Scientist: How does a binder hold on to a helical surface where greasy side chains lie among charged ones? It has to cover the former without stranding or repelling the latter. That is the problem at this site on FliS, a flagellar secretion chaperone from Mesoaciditogaceae, and our starting point is a 79-residue minibinder.

The target is MDQYIESSILTASPEKLVEMLYDKALELVKIAISNIDDNVKSNSALLRAEDIILYLNAILDIEKGGNIAKTLRELYDFVYRQLVAGNVSKDVKKLEVARDIIQEMLNTWKDAEKKAAKKPQQNKINFGVSV

The starting binder is MSEEVKLLLKLINIIRKEKDDDDDDDEEEVIEDLKEFEDYVKNNKILYRLMKIIVKIAESGDVKLAISVFKDIYEEIEQ

This is the structural model for those sequences.
């Protein structure tokens, strides 16, 4: 067990935690696509990716996040449905849609983190995360 | 043609192919908002990435969700 990785998660800011979850979900979907003919391996990876998406959805604070949080909820619900349907039918096209959207969410989040670091006092994007 | 314009035209074409919408006036309003959104996308990398997500949703067949997500984002930046 890699305690170094666990320690990094425990000390990460809320924004870094979300980035790490996007990155992990993306990795798991890629593994599932690459191993689609191995039902045990692909199902295991997709169930974990689905759990990550459910968690991201569950920690949204709609009251604080406004329209951005509502948009994220819709996006997470869509990604979740693609992962579930893609896993059930082994439909690589649905899994690739989920992969591409998770990739763009990760890239967007990283860009938002960079803007916040440049001007931390001015324009924090509030995604309504409640952890 | 810039990549931003290509994405916007792709989304517009998908929206126009979605026939039998009960409200053709809403369709034209969304298309006009998308044309105005072009300048925002050209000047904001985050909005460009969000537009890529919207297009992917529309390409998957869920055009109503794609429009809903776009409207939510456009409303936020117009405030």
């Amino acid at each position: 067990m890699d305690q170094y990785i666990e320690s990094s998660i425990l000390t990460a800011s809320p924004e870094k935690l979300v980035e790490m979850l996007y990155d992990k979900a993306l990795e798991l979907v890629k593994i599932a696509i690459s191993n689609i003919d191995d039902n045990v391996k692909s199902n295991s990876a997709l169930l974990r990716a689905e759990d990550i998406i459910l968690y991201l959805n569950a920690i949204l604070d709609i009251e604080k996040g406004g329209n951005i949080a509502k948009t994220l909820r819709e996006l997470y619900d869509f990604v979740y449905r693609q992962l579930v349907a893609g896993n059930v039918s082994k439909d690589v096209k649905k899994l690739e849609v989920a992969r591409d959207i998770i990739q763009e969410m990760l890239n967007t989040w990283k860009d938002a983190e960079k803007k916040a670091a440049k001007k931390p006092q001015q324009n924090k994007i509030n995604f309504g995360v409640s952890v | 043609m810039s990549e931003e314009v290509k994405l916007l035209l792709k989304l517009i074409n998908i929206i126009r192919k979605e026939k039998d919408d009960d409200d053709d006036d809403d369709e034209e309003e969304v298309i006009e908002d998308l044309k105005e959104f072009e300048d925002y996308v050209k000047n904001n990398k985050i909005l460009y990435r969000l537009m890529k997500i919207i297009v992917k949703i529309a390409e998957s067949g869920d055009v109503k969700l794609a429009i809903s997500v776009f409207k939510d984002i456009y409303e936020e930046i117009e405030q």

Colleague: Every structure and binding outcome we discuss is computed, not measured. In the starting model, the binder's third and fourth helices cover the target's Leu75, Phe78 and Ile101, while its Lys45, Arg49, Lys52 and Lys56 pair with nearby acids. Each design mutates the parent, meaning the best binder so far.

Scientist: The binder's Asn44, in a loop, only grazes the target's Lys115. Does N44E raise, lower or preserve binding?

Colleague: It lowers predicted binding, and the complex has no reliable pose. Glutamate near lysine sounds attractive, but the contacts don't explain the result.

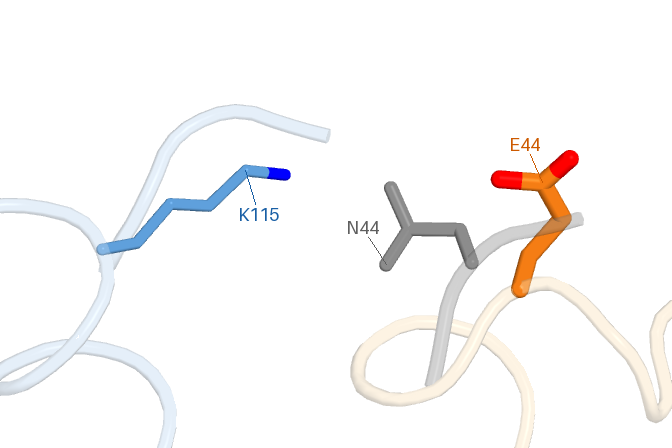
N44E beside the target's Lys115, with the old side chain gray, the new one orange and target residues blue. These views use one predicted model apiece and draw its polar contacts as dashes; the discussion ignores those that don't recur across predictions.

Scientist: Lys52, on the binder's third helix, rests against the target's Glu104 and forms a salt bridge with it. How would you rate K52R for affinity?

Colleague: Negative, the prediction says, with no dependable placement of the binder. The charge is unchanged, so perhaps arginine's broader, longer tip fits less well.

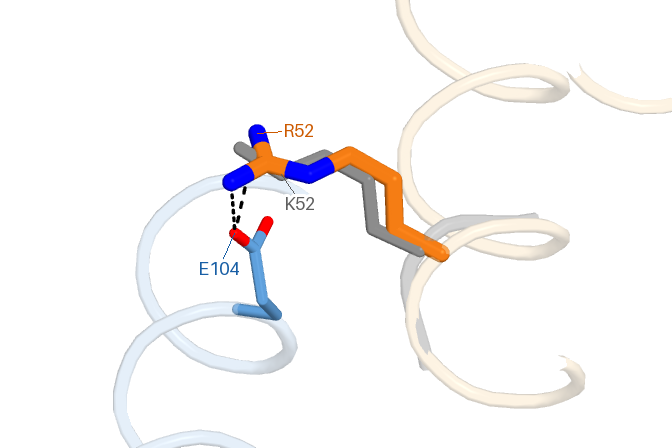
K52R with the target's Glu104.

Scientist: The binder's Ile57 lies against the target's Phe78, and its Asp72, on the fourth helix, sits near the like-charged target Glu74. Does I57W+D72H undermine what the parent does well?

Colleague: Yes, it is predicted to, and the docking becomes uncertain. Tryptophan may be too bulky, but I can't separate its effect from the histidine's.

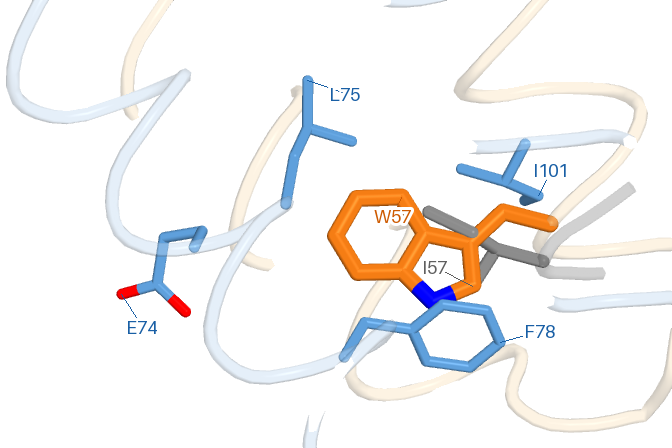
I57W among the target's Glu74, Leu75, Phe78 and Ile101.

Scientist: Glu76, on the binder's fourth helix, touches and hydrogen-bonds to the target's Asn67. What is the binding consequence of E76Y?

Colleague: None, to judge by the model. Tyrosine leans on the target's Ile68 instead, apparently trading a polar contact for a comparable greasy one. The parent stays.

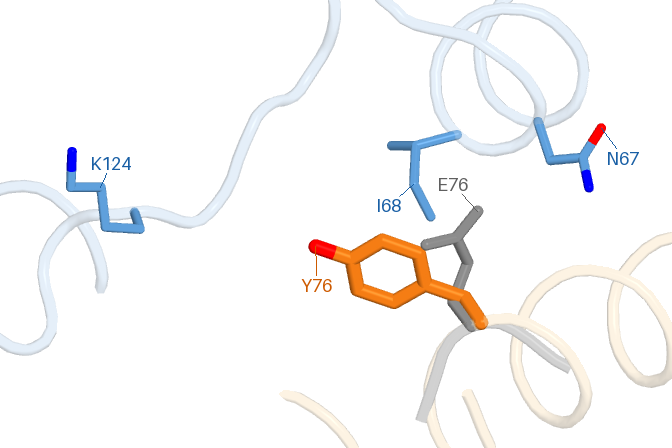
E76Y near the target's Asn67 and Ile68.

Scientist: The binder's Asn44 skims the target's Lys115, and Val69, on its fourth helix, meets the target's Leu75. Which way does N44S+V69W move binding?

Colleague: Down, in the prediction, and no trustworthy pose emerges. Tryptophan could crowd the interface, though the loop mutation may contribute too.

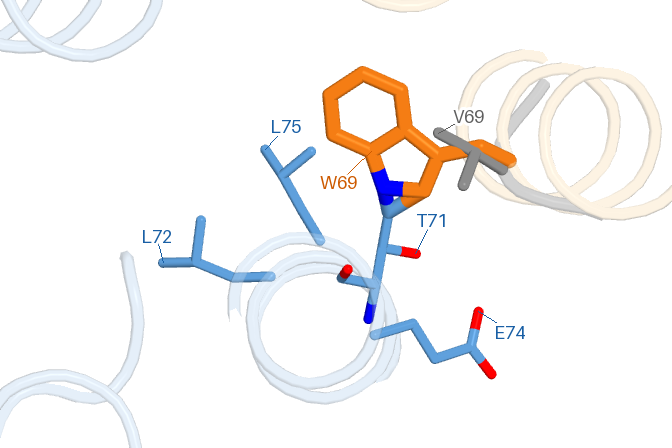
V69W with the target's Thr71, Glu74 and Leu75.

Scientist: Back to the binder's Asp72, beside the target's Glu74. Is D72L positive, negative or null for affinity?

Colleague: Positive, by the prediction, and this becomes the parent. Leu72 nestles against the target's Lys70 and makes a backbone hydrogen bond with its Asn67. Elsewhere, the binder's Asp62 gains a salt bridge to the target's Arg81. Leucine probably relieves the repulsion between acids while giving the lysine's hydrocarbon stem a nonpolar neighbour.

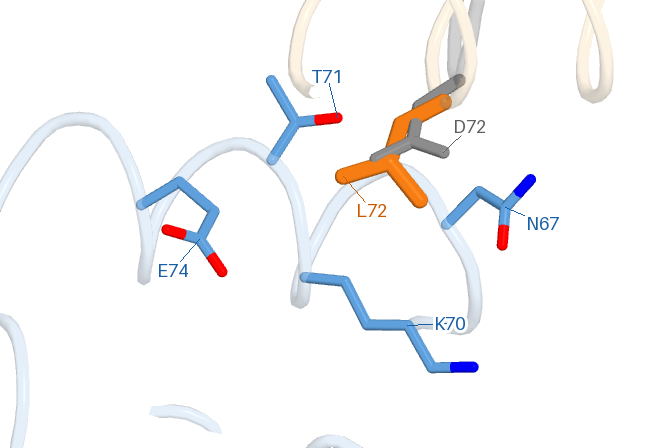
D72L with the target's Asn67, Lys70, Thr71 and Glu74.

Scientist: Leu65, on the binder's fourth helix, sits against the target's Glu74 and Phe78. Does L65Y undercut the parent's strengths?

Colleague: No, it builds on them in the model and is carried forward with Leu72. Tyrosine keeps both neighbours and hydrogen-bonds to the side chain and backbone of the target's Glu74. The binder's Ile53 also reaches the target's Met105, and its Arg49 closes on the target's Glu104. The new polar contacts seem to outweigh some losses: the binder's Asp62, Val69 and Glu75 let go of the target's Arg81, Leu75 and Asn67, respectively.

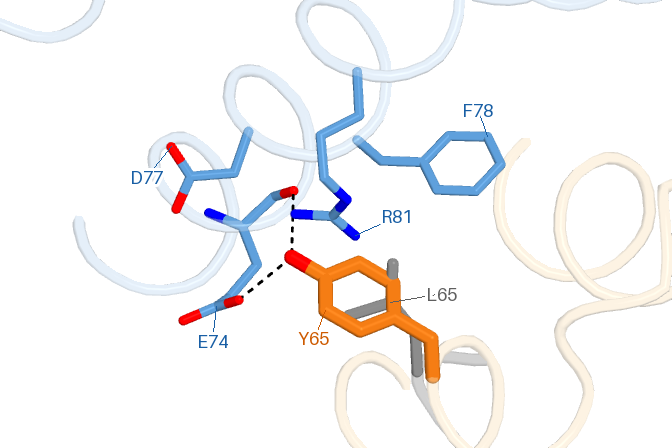
L65Y with the target's Glu74, Asp77, Phe78 and Arg81.

Scientist: Ile53, on the binder's third helix, is surrounded by the target's Leu75, Ile101, Glu104 and Met105. A verdict on I53L?

Colleague: Decline, and a steep predicted one, without a credible pose. Leucine has the same volume but branches farther from the backbone, which suggests that this pocket selects for shape.

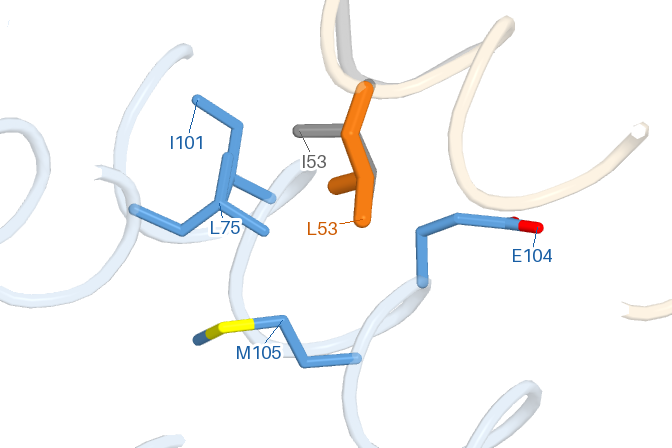
I53L among the target's Leu75, Ile101, Glu104 and Met105.

Scientist: The binder's Val69 now only brushes the target's Thr71, Glu74 and Leu75. Does V69A strengthen binding, weaken it or leave it alone?

Colleague: It greatly weakens predicted binding, and the binder's position becomes unclear. Such light contacts don't account for that. Valine might support the arrangement of its neighbours in this parent.

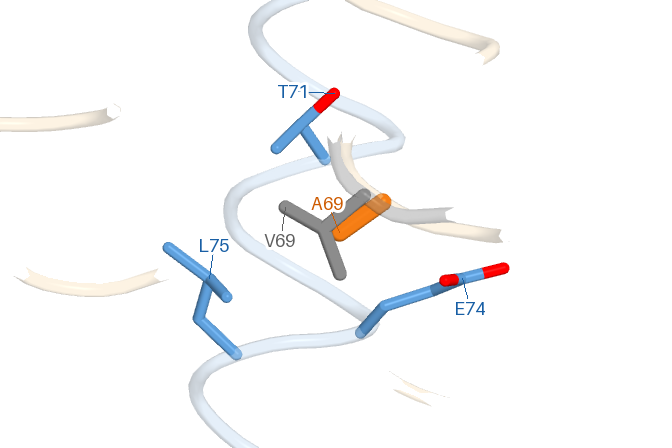
V69A facing the target's Thr71, Glu74 and Leu75.

Scientist: Ser60, on the binder's third helix, touches the target's Val97. What rating does S60A get?

Colleague: Strongly negative for expected affinity. Alanine still touches that valine, but the binder's Ile53 loses the target's Met105, and its Glu76 loses the target's Ile68. Removing the hydroxyl may shift how the helices sit, though the local contact offers no explanation.

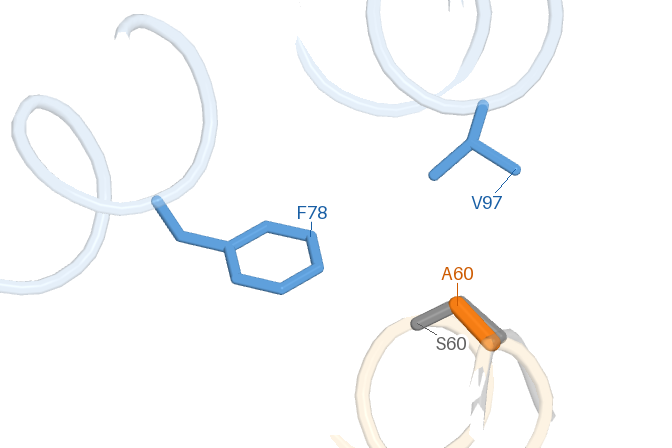
S60A near the target's Phe78 and Val97.

Scientist: The binder's Ile57 meets the target's Phe78, while its Val69 lightly contacts the target's Thr71, Glu74 and Leu75. Does I57Y+V69Y compromise the parent?

Colleague: Yes, severely in the prediction, which cannot settle on a pose. The rings may need more room than exists, but neither can be blamed individually.

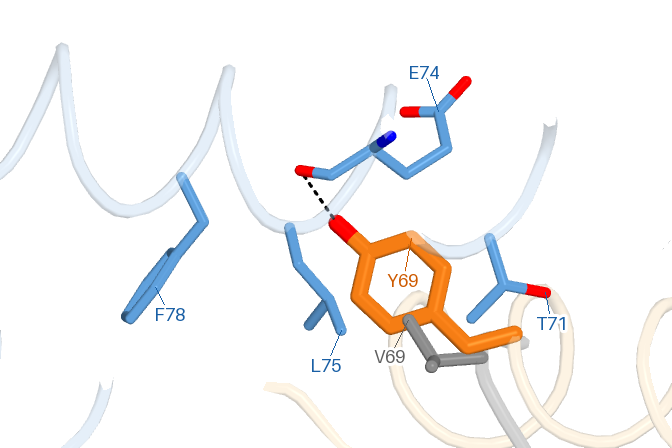
V69Y with the target's Thr71, Glu74, Leu75 and Phe78.

Scientist: Ser68, on the binder's fourth helix, starts out hydrogen-bonded to the target's Glu74 but has no consistent partner in this parent. Your word for S68A?

Colleague: Decline, a large one as computed. Alanine has no lasting target contact either, so the contacts leave this unexplained.

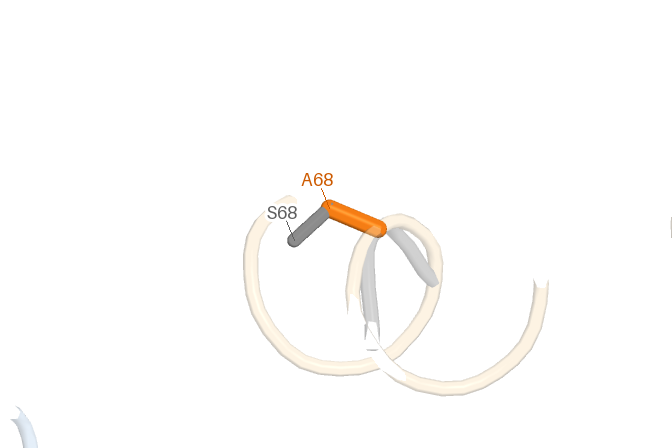
S68A, with no target residue close enough to draw.

Scientist: The binder's Tyr65 lies against the target's Glu74 and Phe78, hydrogen-bonding to the glutamate's side chain and backbone. Does Y65H raise, lower or preserve binding?

Colleague: It lowers modelled binding. Histidine keeps the packing and the backbone bond but loses the side-chain bond, perhaps because it is shorter. The binder's Ile46 gains contact with the target's Lys115, and its Val69 with the target's Leu75, apparently without making up the difference.

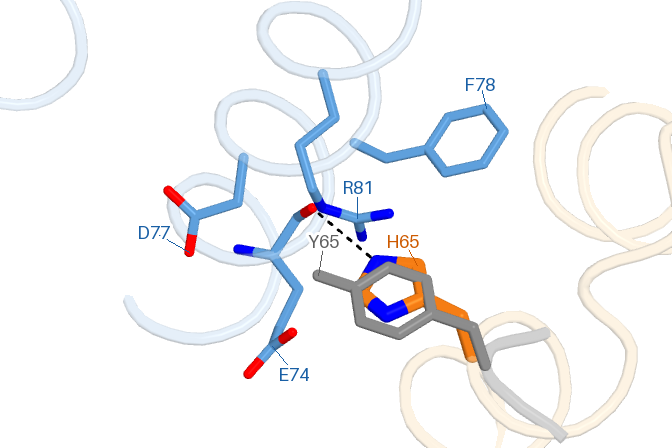
Y65H with the target's Glu74, Asp77, Phe78 and Arg81.

Scientist: Return to the binder's Ile53, amid the target's Leu75, Ile101, Glu104 and Met105. How does I53W rate?

Colleague: Very negative for predicted affinity, with no convincing complex. Along with the leucine result, that points to a snug pocket tolerating neither different branching nor extra bulk.

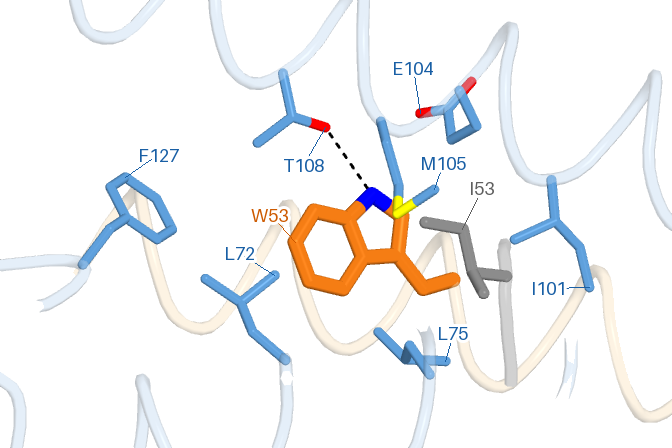
I53W with the target's Leu75, Ile101, Glu104, Met105 and Thr108.

Scientist: Gln79, at the binder's tail, makes no regular contact with the target. Does Q79K erode what the parent achieves?

Colleague: No, it keeps pace in the prediction, and the parent is retained. Lysine finds no stable partner either, so its charge probably lies too far away to matter.

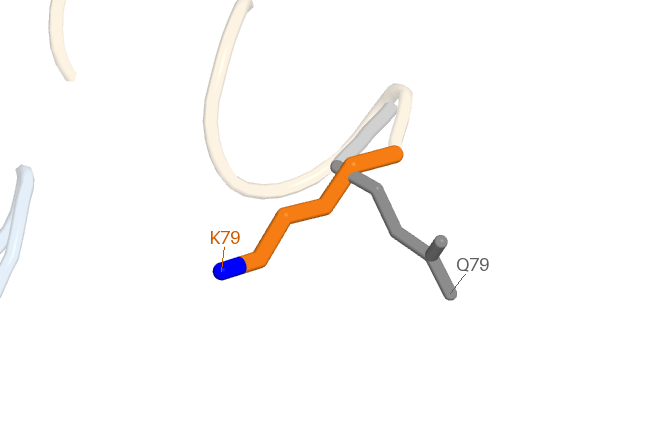
Q79K, with no target residue near enough to show.

Scientist: Take Ile57 on the binder's third helix, against the target's Phe78. Sum up I57T.

Colleague: Decline, and the computed drop is large, leaving the pose in doubt. Threonine keeps the branching but is smaller and polar, so it probably covers the aromatic ring poorly.

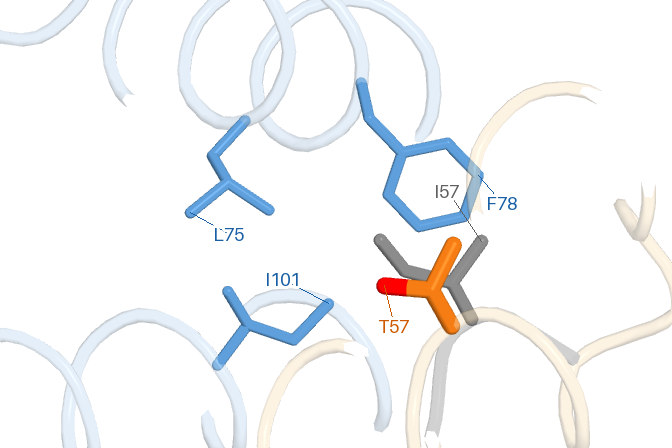
I57T with the target's Leu75, Phe78 and Ile101.

Scientist: The binder's Tyr65 hydrogen-bonds to the target's Glu74 and touches its Phe78, while the binder's Val69 grazes the target's Thr71, Glu74 and Leu75. What does Y65T+V69A do to binding?

Colleague: It raises predicted binding and becomes the parent. Thr65 hydrogen-bonds to the target's Arg81, and Ala69 remains in faint contact with the same neighbours. The binder's Asp62 regains its salt bridge to that arginine, and its Ser68 bonds to the target's Glu74 again. Its Ile46 picks up the target's Asp111, while its Ser60 leaves the target's Val97.

Since V69A alone is so costly in the model, its effect evidently depends on position 65. Shrinking both may let the fourth helix settle differently, but without Y65T alone I can't divide the credit.

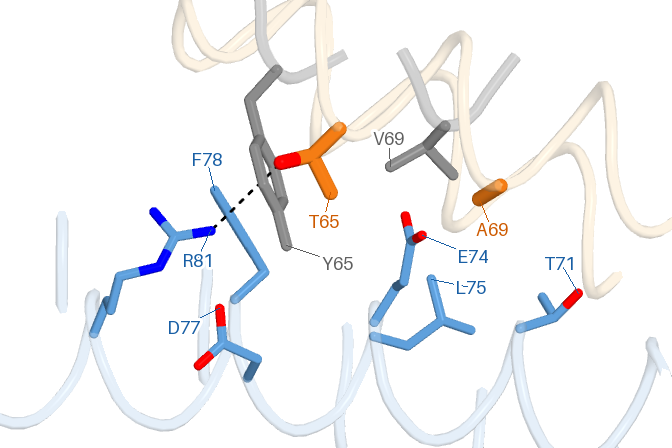
Y65T+V69A with the target's Thr71, Glu74, Leu75, Phe78 and Arg81.

Scientist: Which design is best overall?

Colleague: That one, L65T+V69A+D72L relative to the start. It is predicted to bind far better than the starting binder, with a confidently modelled interface.

Its sequence is MSEEVKLLLKLINIIRKEKDDDDDDDEEEVIEDLKEFEDYVKNNKILYRLMKIIVKIAESGDVKTAISAFKLIYEEIEQ

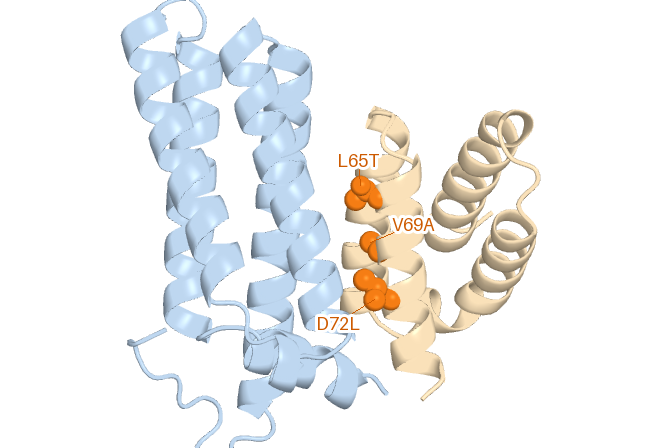
The whole final complex, with the target pale blue, the binder pale orange and side chains that differ from the start as orange spheres.

Scientist: So what does this target want from a binder?

Colleague: The predictions favor a closely fitted hydrophobic centre: the binder's Ile53 among the target's Leu75, Ile101 and Met105, and its Ile57 against the target's Phe78. Beside that, the binder's Arg49, Lys52 and Lys56 supply positive charge for the target's Glu104, Asp111 and Asp100, with lysine preferred to arginine at 52.

On the other flank, they favor a nonpolar leucine at binder position 72, and a residue at 65 that can hydrogen-bond to a target side chain. The best arrangement combines Thr65 with Ala69, so that the binder's Asp62 and Thr65 engage the target's Arg81 and its Ser68 engages the target's Glu74. Binder positions 76 and 79 look more forgiving.

They argue against an acid at binder position 44 or 72, reshaping either central isoleucine, and replacing Ser60 or Ser68 with alanine. Large rings at 57 or 69 are suspect, though seen only in combinations, and Ala69 is best avoided while 65 is tyrosine.